# Editing a minibinder against AmpE

The target is the beta-lactamase regulator AmpE from Enterobacterales. Its binding site is almost entirely helical, rich in aromatic and aliphatic side chains, with a charged patch at one end.

Target sequence, possibly one domain of the protein: MENRSDNVTESDDLPLRLLRQTLASWRFILLFIAPPMAWTLLTVAPGPARALIALWCGAAGFGCWRLWLDARYFALIDEQNNRRAGEALAEIWQREQLASLSLTQRQQGALRQLRRTMYATAALWLTWLAMLWLS

The 78-residue binder has two helices joined by a short loop.

Starting binder: DVEEVEEKLEKTEKIFVLLNVFLIIFLVKFGKNKEVVRYVVLISLFIQVKLFKKLFQLQIKKVLVEEEEEEEEKKKKQ

This is the structural model for those sequences.
């Protein structure tokens, strides 16, 4: 609750709060994916074009899942517990690299994932527009 | 004010959701008419990009306004 945060707010966690809110955009990215997927499934026969749309939908959907996960992780991780959280994440995901990352490196990775997800969504819409105009 | 920003954010989210739902319903009913679909998709893309940018800005503004209110409460306790 807000009253309890007074004792913790000196940790300068505004960048983490901004990052978590930015990652919450995964909800809106999922809405962008739905129209091209629906149109393609309803009007396009199985083939290479449909497979390409499915590929972009899968990439963007996976990205959205990663953004959701990252947003939840950053709600728990701060400078004080970064090492302990990293060791836990390394055990969970079976990747030793996760244990040694600084908080800044984790933030940059999340932003890279956001950019990849947005690029996959843009590619999906460009593919959809190409199908609409070339077919 | 946090409540004003949250209200705007919720309203814009609802508009974005409704736009996408209506677009999907339209595509189900008229998806074979490619001439109409081409125009509707382009207009929808333009509107959706503007709404997405607005949502992104409102999310950031919400965090900044929340931070300002927390700082003011902290000053009052001192």
């Amino acid at each position: 609750m807000e009253n309890r945060s007074d004792n913790v707010t000196e940790s300068d966690d505004l960048p983490l709060r901004l990052l978590r809110q930015t990652l919450a955009s995964w909800r809106f990215i999922l809405l962008f994916i739905a129209p091209p997927m629906a149109w393609t499934l309803l009007t396009v026969a199985p083939g290479p074009a449909r497979a390409l749309i499915a590929l972009w939908c899968g990439a963007a959907g996976f990205g959205c899942w990663r953004l959701w996960l990252d947003a939840r992780y950053f709600a728990l991780i701060d400078e004080q517990n970064n090492r302990r959280a990293g060791e836990a994440l390394a055990e969970i995901w079976q990747r030793e690299q996760l244990a040694s990352l600084s908080l800044t490196q984790r933030q940059q990775g999340a932003l890279r994932q956001l950019r990849r997800t947005m690029y996959a969504t843009a590619a999906l819409w460009l593919t959809w527009l190409a199908m609409l105009w070339l077919s | 004010d946090v409540e004003e920003v949250e209200e705007k954010l919720e309203k814009t989210e609802k508009i974005f959701v409704l736009l996408n739902v209506f677009l999907i319903i339209f595509l189900v009913k008229f998806g074979k008419n490619k001439e109409v679909v081409r125009y509707v998709v382009l207009i929808s893309l333009f509107i959706q990009v503007k709404l997405f940018k607005k949502l992104f800005q409102l999310q950031i503004k919400k965090v900044l306004v929340e931070e300002e209110e927390e700082e003011e409460e902290k000053k009052k306790k001192q």

All structures and binding outcomes here are predictions, with no experimental measurement behind them. Each candidate is compared with the parent sequence, the best design so far, whose place it takes only if it improves on it.

## K34P and F56M

Q: If K34P and F56M are made, would you predict a stronger or weaker binder?

A: Neither; the prediction is comparable. On the binder's second helix, proline gives up lysine's hydrogen bond to target S135. Methionine keeps phenylalanine's contact with target T22 and also reaches S25. The edits may be individually harmless or may offset each other.

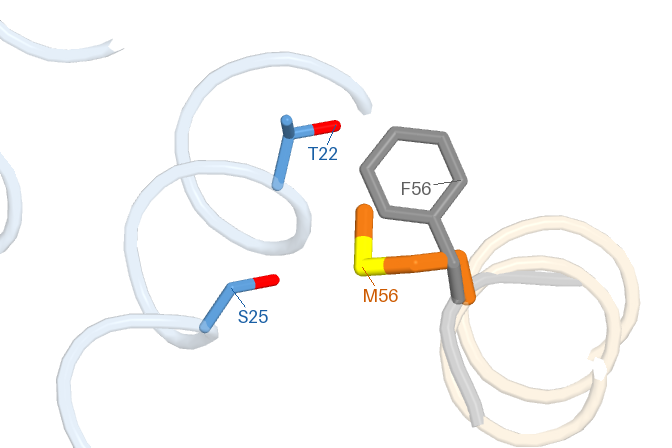
Binder edit F56M beside target T22 and S25, with the old side chain gray, the new one orange and target residues blue. Throughout, dashed lines are the polar contacts of just the one model drawn; the description keeps to bonds found in a majority of the models.

## F16Q and L23W

Q: Is the F16Q, L23W candidate predicted to bind more strongly?

A: No, it is predicted to bind more weakly. On the first helix, phenylalanine nestles among target F28, L31 and F32. Glutamine hydrogen-bonds to the F28 backbone but lies against only L31. Tryptophan, like leucine, meets target P35, while nearby binder residues lose hydrophobic contacts. Lost aromatic packing or added bulk could be responsible.

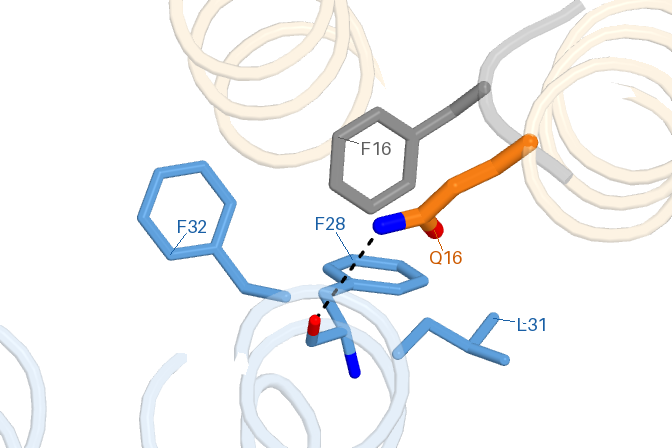
F16Q with target F28, L31 and F32.

## L27F

Q: Would dropping L27F from the panel mean missing a better predicted binder?

A: Yes, keep it; predicted binding improves. Both side chains, late in the first helix, touch target P35, W39 and W128, but a ring probably fills this aromatic niche better. Binder N20 also gains a hydrogen bond to the backbone of target L31. The parent sequence now carries L27F.

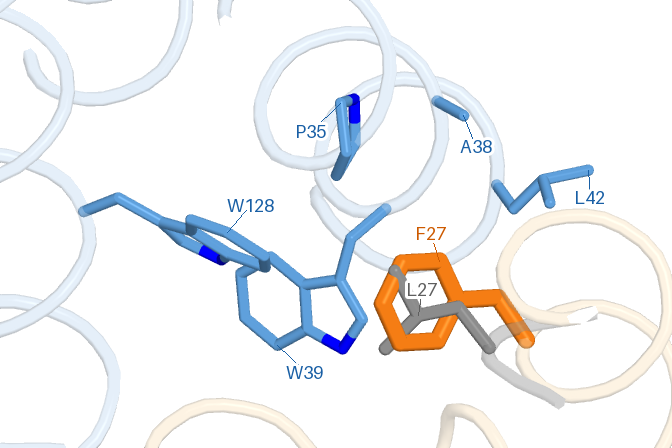
L27F among target P35, A38, W39, L42 and W128.

## Q48N and K62L

Q: Would you expect Q48N with K62L to strengthen or weaken binding?

A: Weaken it, in the model. Both sit on the second helix. The shorter asparagine still touches target F32, but binder F16 loses that residue and binder N20 loses its hydrogen bond to target L31. Leucine gives up lysine's glancing contact with target Q21. This pair alone cannot show which edit matters.

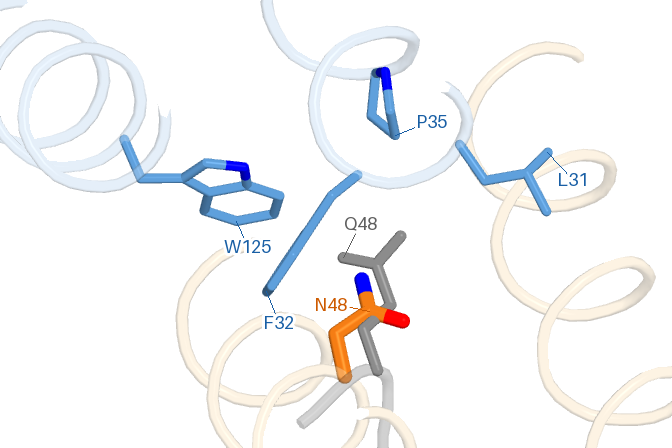
Q48N near target L31, F32, P35 and W125.

## L42M

Q: Is the L42M candidate predicted to bind more strongly?

A: No, it is predicted to be comparable. Leucine and methionine both rest against target W133 from the second helix, suggesting that either similarly sized hydrophobic side chain serves.

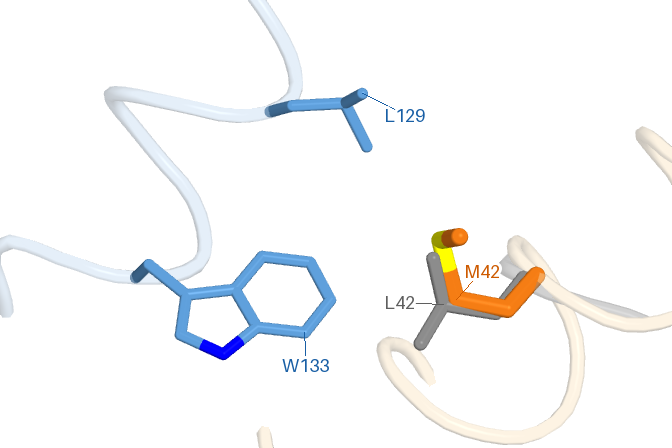
L42M beside target L129 and W133.

## Q78N

Q: If we skip Q78N, do we miss a better predicted binder?

A: No, predicted binding is about the same. This is the binder's last residue, and neither amide makes lasting contact with the target.

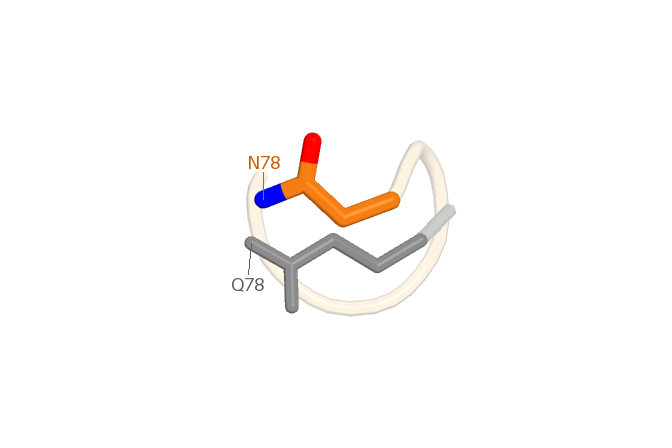
Q78N, with no target residue close enough to show.

## K75A

Q: With K75A, would you predict a stronger or weaker binder?

A: Neither; the prediction is much as before. The edit removes a charge near the end of the second helix, where neither lysine nor alanine engages the target.

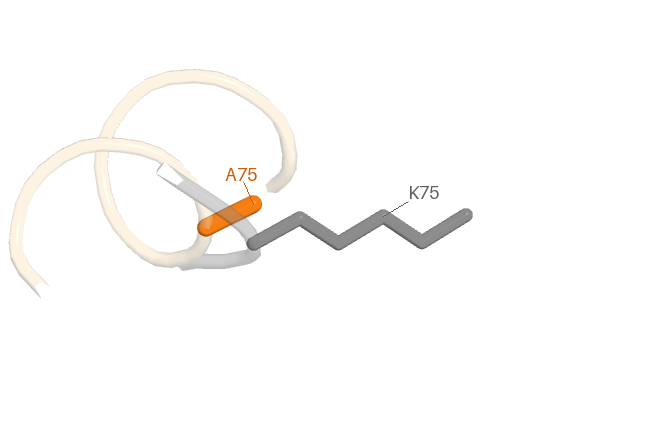
K75A, with no target residue within drawing range.

## I24N

Q: Is the I24N candidate expected to bind more strongly?

A: No, it is expected to bind comparably. On the first helix, isoleucine only grazes target A38 and L42, and asparagine grazes A38. There seems to be little hydrophobic contact to lose.

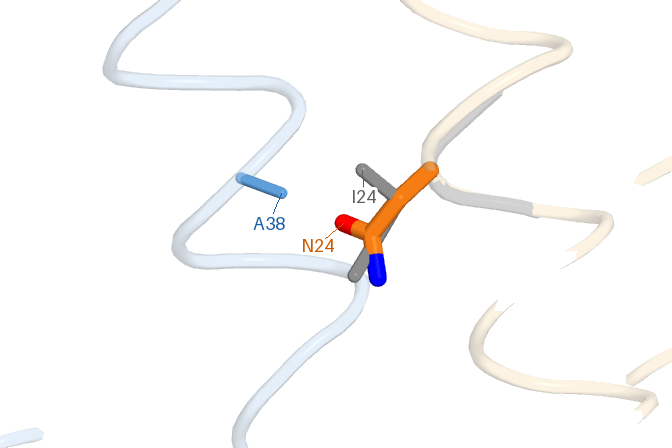
I24N beside target A38.

## G31K and Q48N

Q: Would leaving out the G31K, Q48N candidate cost us a better predicted binder?

A: No, drop it; predicted binding declines. In the binder's loop, lysine trades glycine's backbone hydrogen bond to target W39 for contacts with W39 and T43. Asparagine still meets target F32, but binder F16 and N20 suffer the same losses as with Q48N and K62L. Suspicion falls on the shared edit.

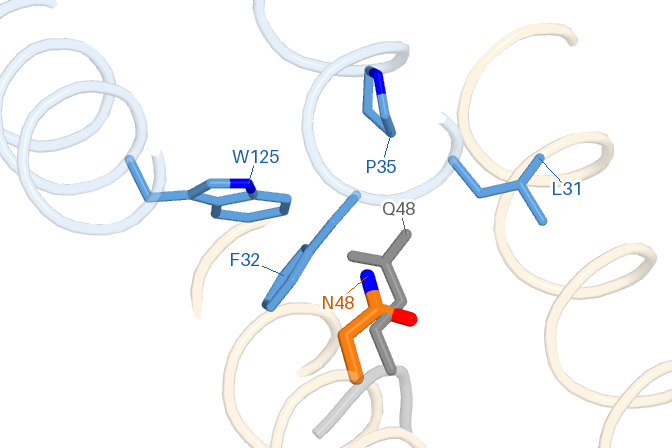
Q48N with target L31, F32, P35 and W125.

## L45F and Q48N

Q: If L45F and Q48N are made, would you predict stronger or weaker binding?

A: Weaker binding is predicted. Phenylalanine keeps leucine's contact with target W125, and asparagine stays against F32. However, binder N20 again loses its hydrogen bond, binder V49 leaves target F32, and binder L42 leaves target W133. The larger ring's own effect cannot be separated from that of Q48N.

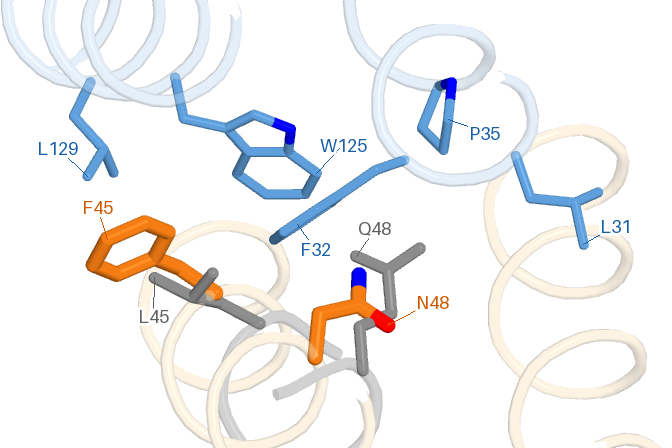
Q48N and L45F near target L31, F32, P35, W125 and L129.

## I24M

Q: Is the I24M candidate predicted to bind more strongly?

A: No, the prediction is comparable. Methionine lies against target A34, P35 and A38, a fuller contact than isoleucine makes. Since asparagine also makes little difference, this position appears tolerant, and added contact need not bring a gain.

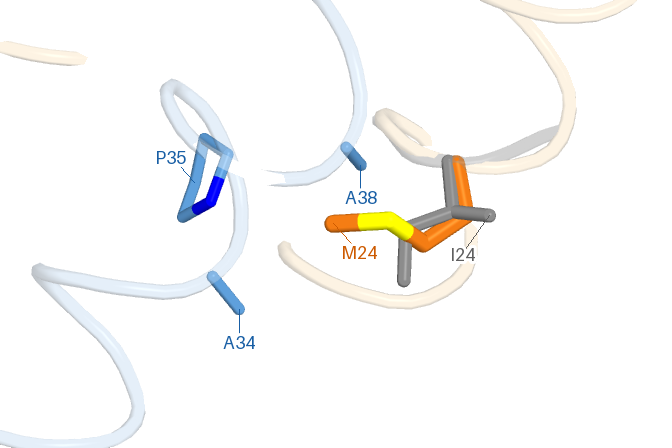
I24M beside target A34, P35 and A38.

## R38D

Q: Would dropping R38D mean missing a better predicted binder?

A: No, drop it; predicted binding falls sharply. Early in the second helix, arginine lies along target L132 and W133 and hydrogen-bonds to the L132 backbone. With aspartate, the model cannot place the binder reliably, so its contacts are unknown. A short, negative side chain is plausibly ill suited to the backbone carbonyls at this helix end.

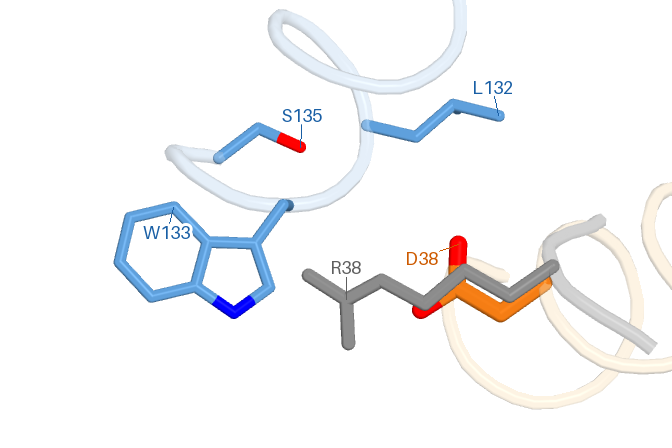
R38D with target L132, W133 and S135.

## G31K and K62L

Q: Would you expect G31K with K62L to give a stronger or weaker binder?

A: Stronger, the model predicts. The loop lysine replaces glycine's hydrogen bond with contacts to target W39 and T43, plausibly through its long aliphatic stem. Leucine, like the lysine it replaces, only brushes target Q21. Binder K34 and R38 gain hydrogen bonds to the backbones of target S135 and W133, respectively.

The contacts point toward G31K, but neither edit is tested alone. Both join L27F in the parent sequence. Each also appears in a weaker candidate with Q48N, which adds to the case against that edit.

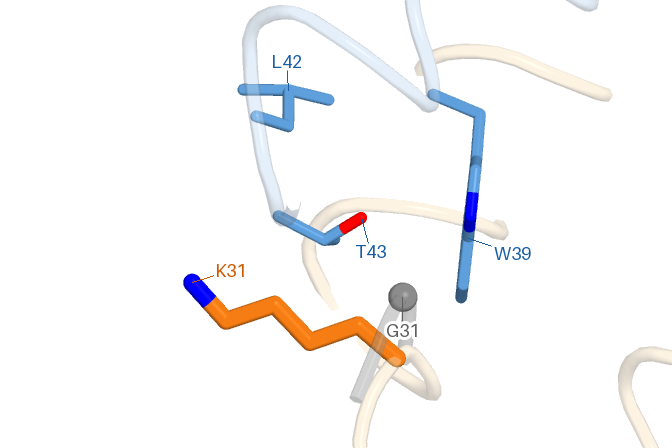
G31K beside target W39, L42 and T43.

## Q48N and K75A

Q: Is the Q48N, K75A candidate predicted to bind more strongly?

A: No, it is predicted to bind more weakly. Position 75 remains out of contact and asparagine still touches target F32, yet binder N20 lets go of target L31. K75A alone is neutral in an earlier parent sequence, so Q48N is the likely cause.

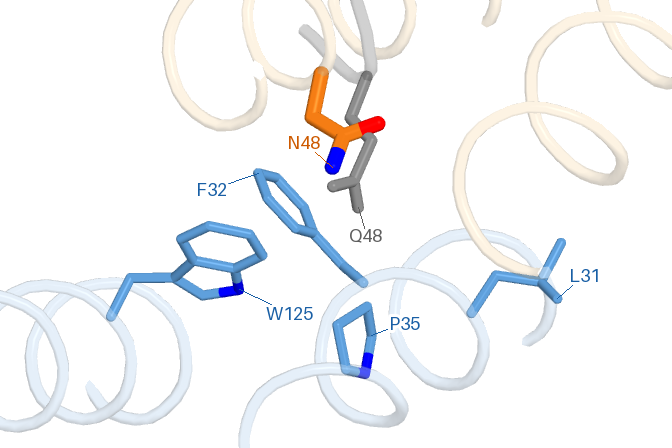
Q48N among target L31, F32, P35 and W125.

## Q48N and Q78N

Q: If we set aside Q48N with Q78N, do we miss a better predicted binder?

A: No; predicted binding declines steeply. The binder's tail stays clear of the target, and N48 still touches target F32. As in every Q48N candidate, binder N20 loses its hydrogen bond to target L31, suggesting that the shorter amide subtly reseats the helices. The contacts do not explain why this drop is larger.

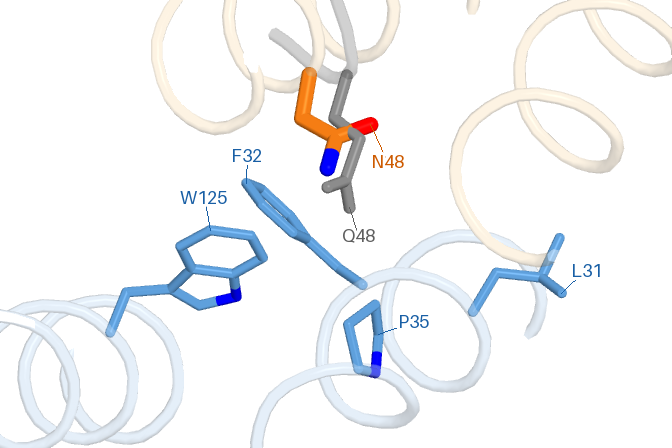
Q48N alongside target L31, F32, P35 and W125.

## K8E and L51I

Q: With K8E and L51I, would you predict stronger or weaker binding?

A: Neither; the prediction is comparable. The charge reversal on the first helix and the conservative swap on the second both lie outside the interface.

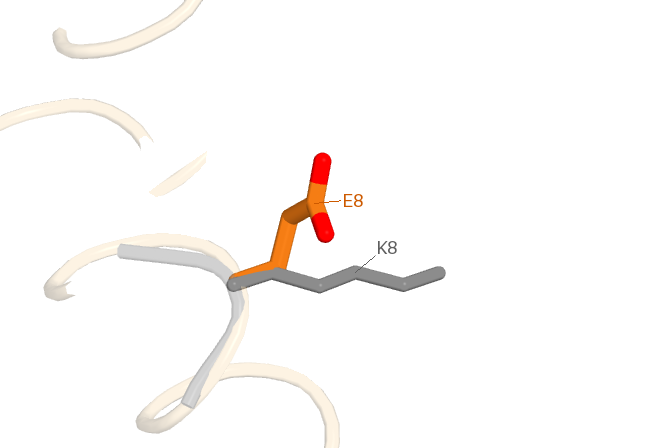
K8E, with no target residue near enough to draw.

## E70F and K74E

Q: Is the E70F, K74E candidate expected to bind more strongly?

A: No, it is expected to bind about equally. Late in the second helix, binder E70 and K74 form salt bridges with target R17 and E10, respectively. Both bridges disappear, and phenylalanine settles against target E10. These outlying bridges may contribute little, or the new contact may compensate.

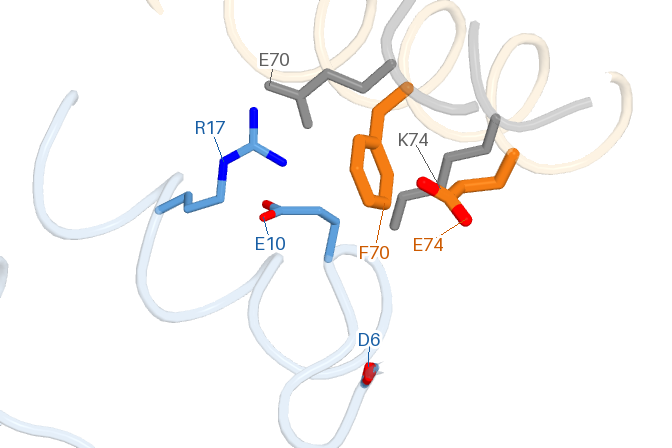
E70F and K74E near target D6, E10 and R17.

## F56L and E67D

Q: Would omitting the F56L, E67D candidate mean missing a better predicted binder?

A: No, predicted binding is about the same. Leucine loses phenylalanine's contact with target T22 and only skims S25. Aspartate keeps glutamate's salt bridge to target R17 and contact with L14, while avoiding its close approach to the like-charged target E10. Small gains and losses may cancel.

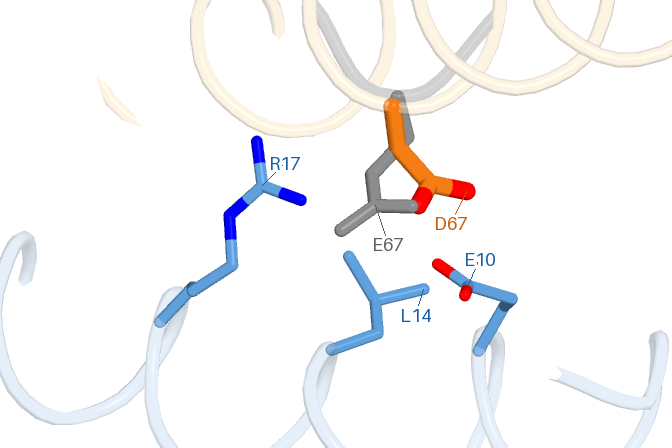
E67D with target E10, L14 and R17.

## R38Y

Q: If R38Y is made, would you predict a stronger or weaker binder?

A: Much weaker, by prediction. Arginine now hydrogen-bonds to the backbone of target L132, W133 and S135. Tyrosine lies against L129, L132 and W133 but makes none of those bonds. Together with R38D, this suggests that the site needs arginine's long, positive hydrogen-bond donor, and that packing cannot replace it.

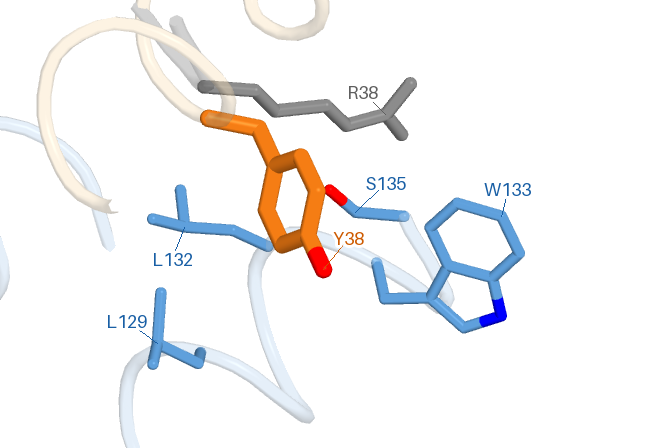
R38Y beside target L129, L132, W133 and S135.

## The best design and what AmpE favors

The best design carries L27F, G31K and K62L, and is predicted to bind far better than the starting binder.

Final binder: DVEEVEEKLEKTEKIFVLLNVFLIIFFVKFKKNKEVVRYVVLISLFIQVKLFKKLFQLQIKLVLVEEEEEEEEKKKKQ

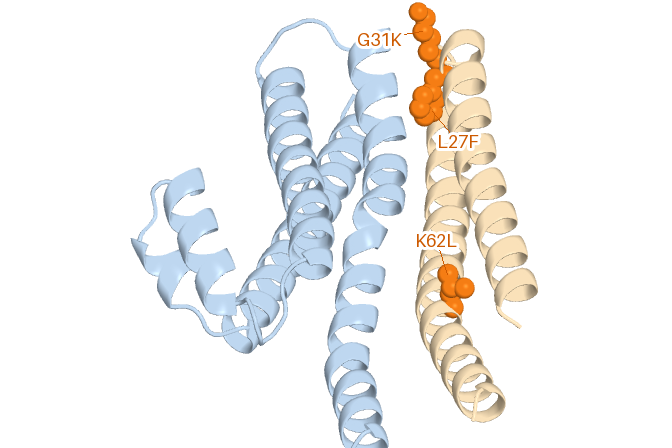
The final complex, with the target pale blue, the binder pale orange and side chains changed from the start as orange spheres.

The predictions favor a hydrophobic interface secured by well-placed polar groups. Binder F27 supplies a ring against target P35, W39 and W128. Binder F16 and F52 cover target F28 and F32, while binder V41, L42 and L45 line target W125, W128, L132 and W133. The loop lysine at binder position 31 is favored together with leucine at 62.

Among polar residues, the predictions favor arginine at binder position 38, bonding to the target's terminal backbone, and glutamine at 48, which appears to help preserve the bond from binder N20 to target L31. Acidic binder residues face target R17, though the outlying salt bridges seem replaceable. Binder positions 24, 56, 75 and 78 tolerate the changes tried.

The edits to avoid, on these predictions, are aspartate or tyrosine at binder position 38, asparagine at 48, and the combination of F16Q with L23W.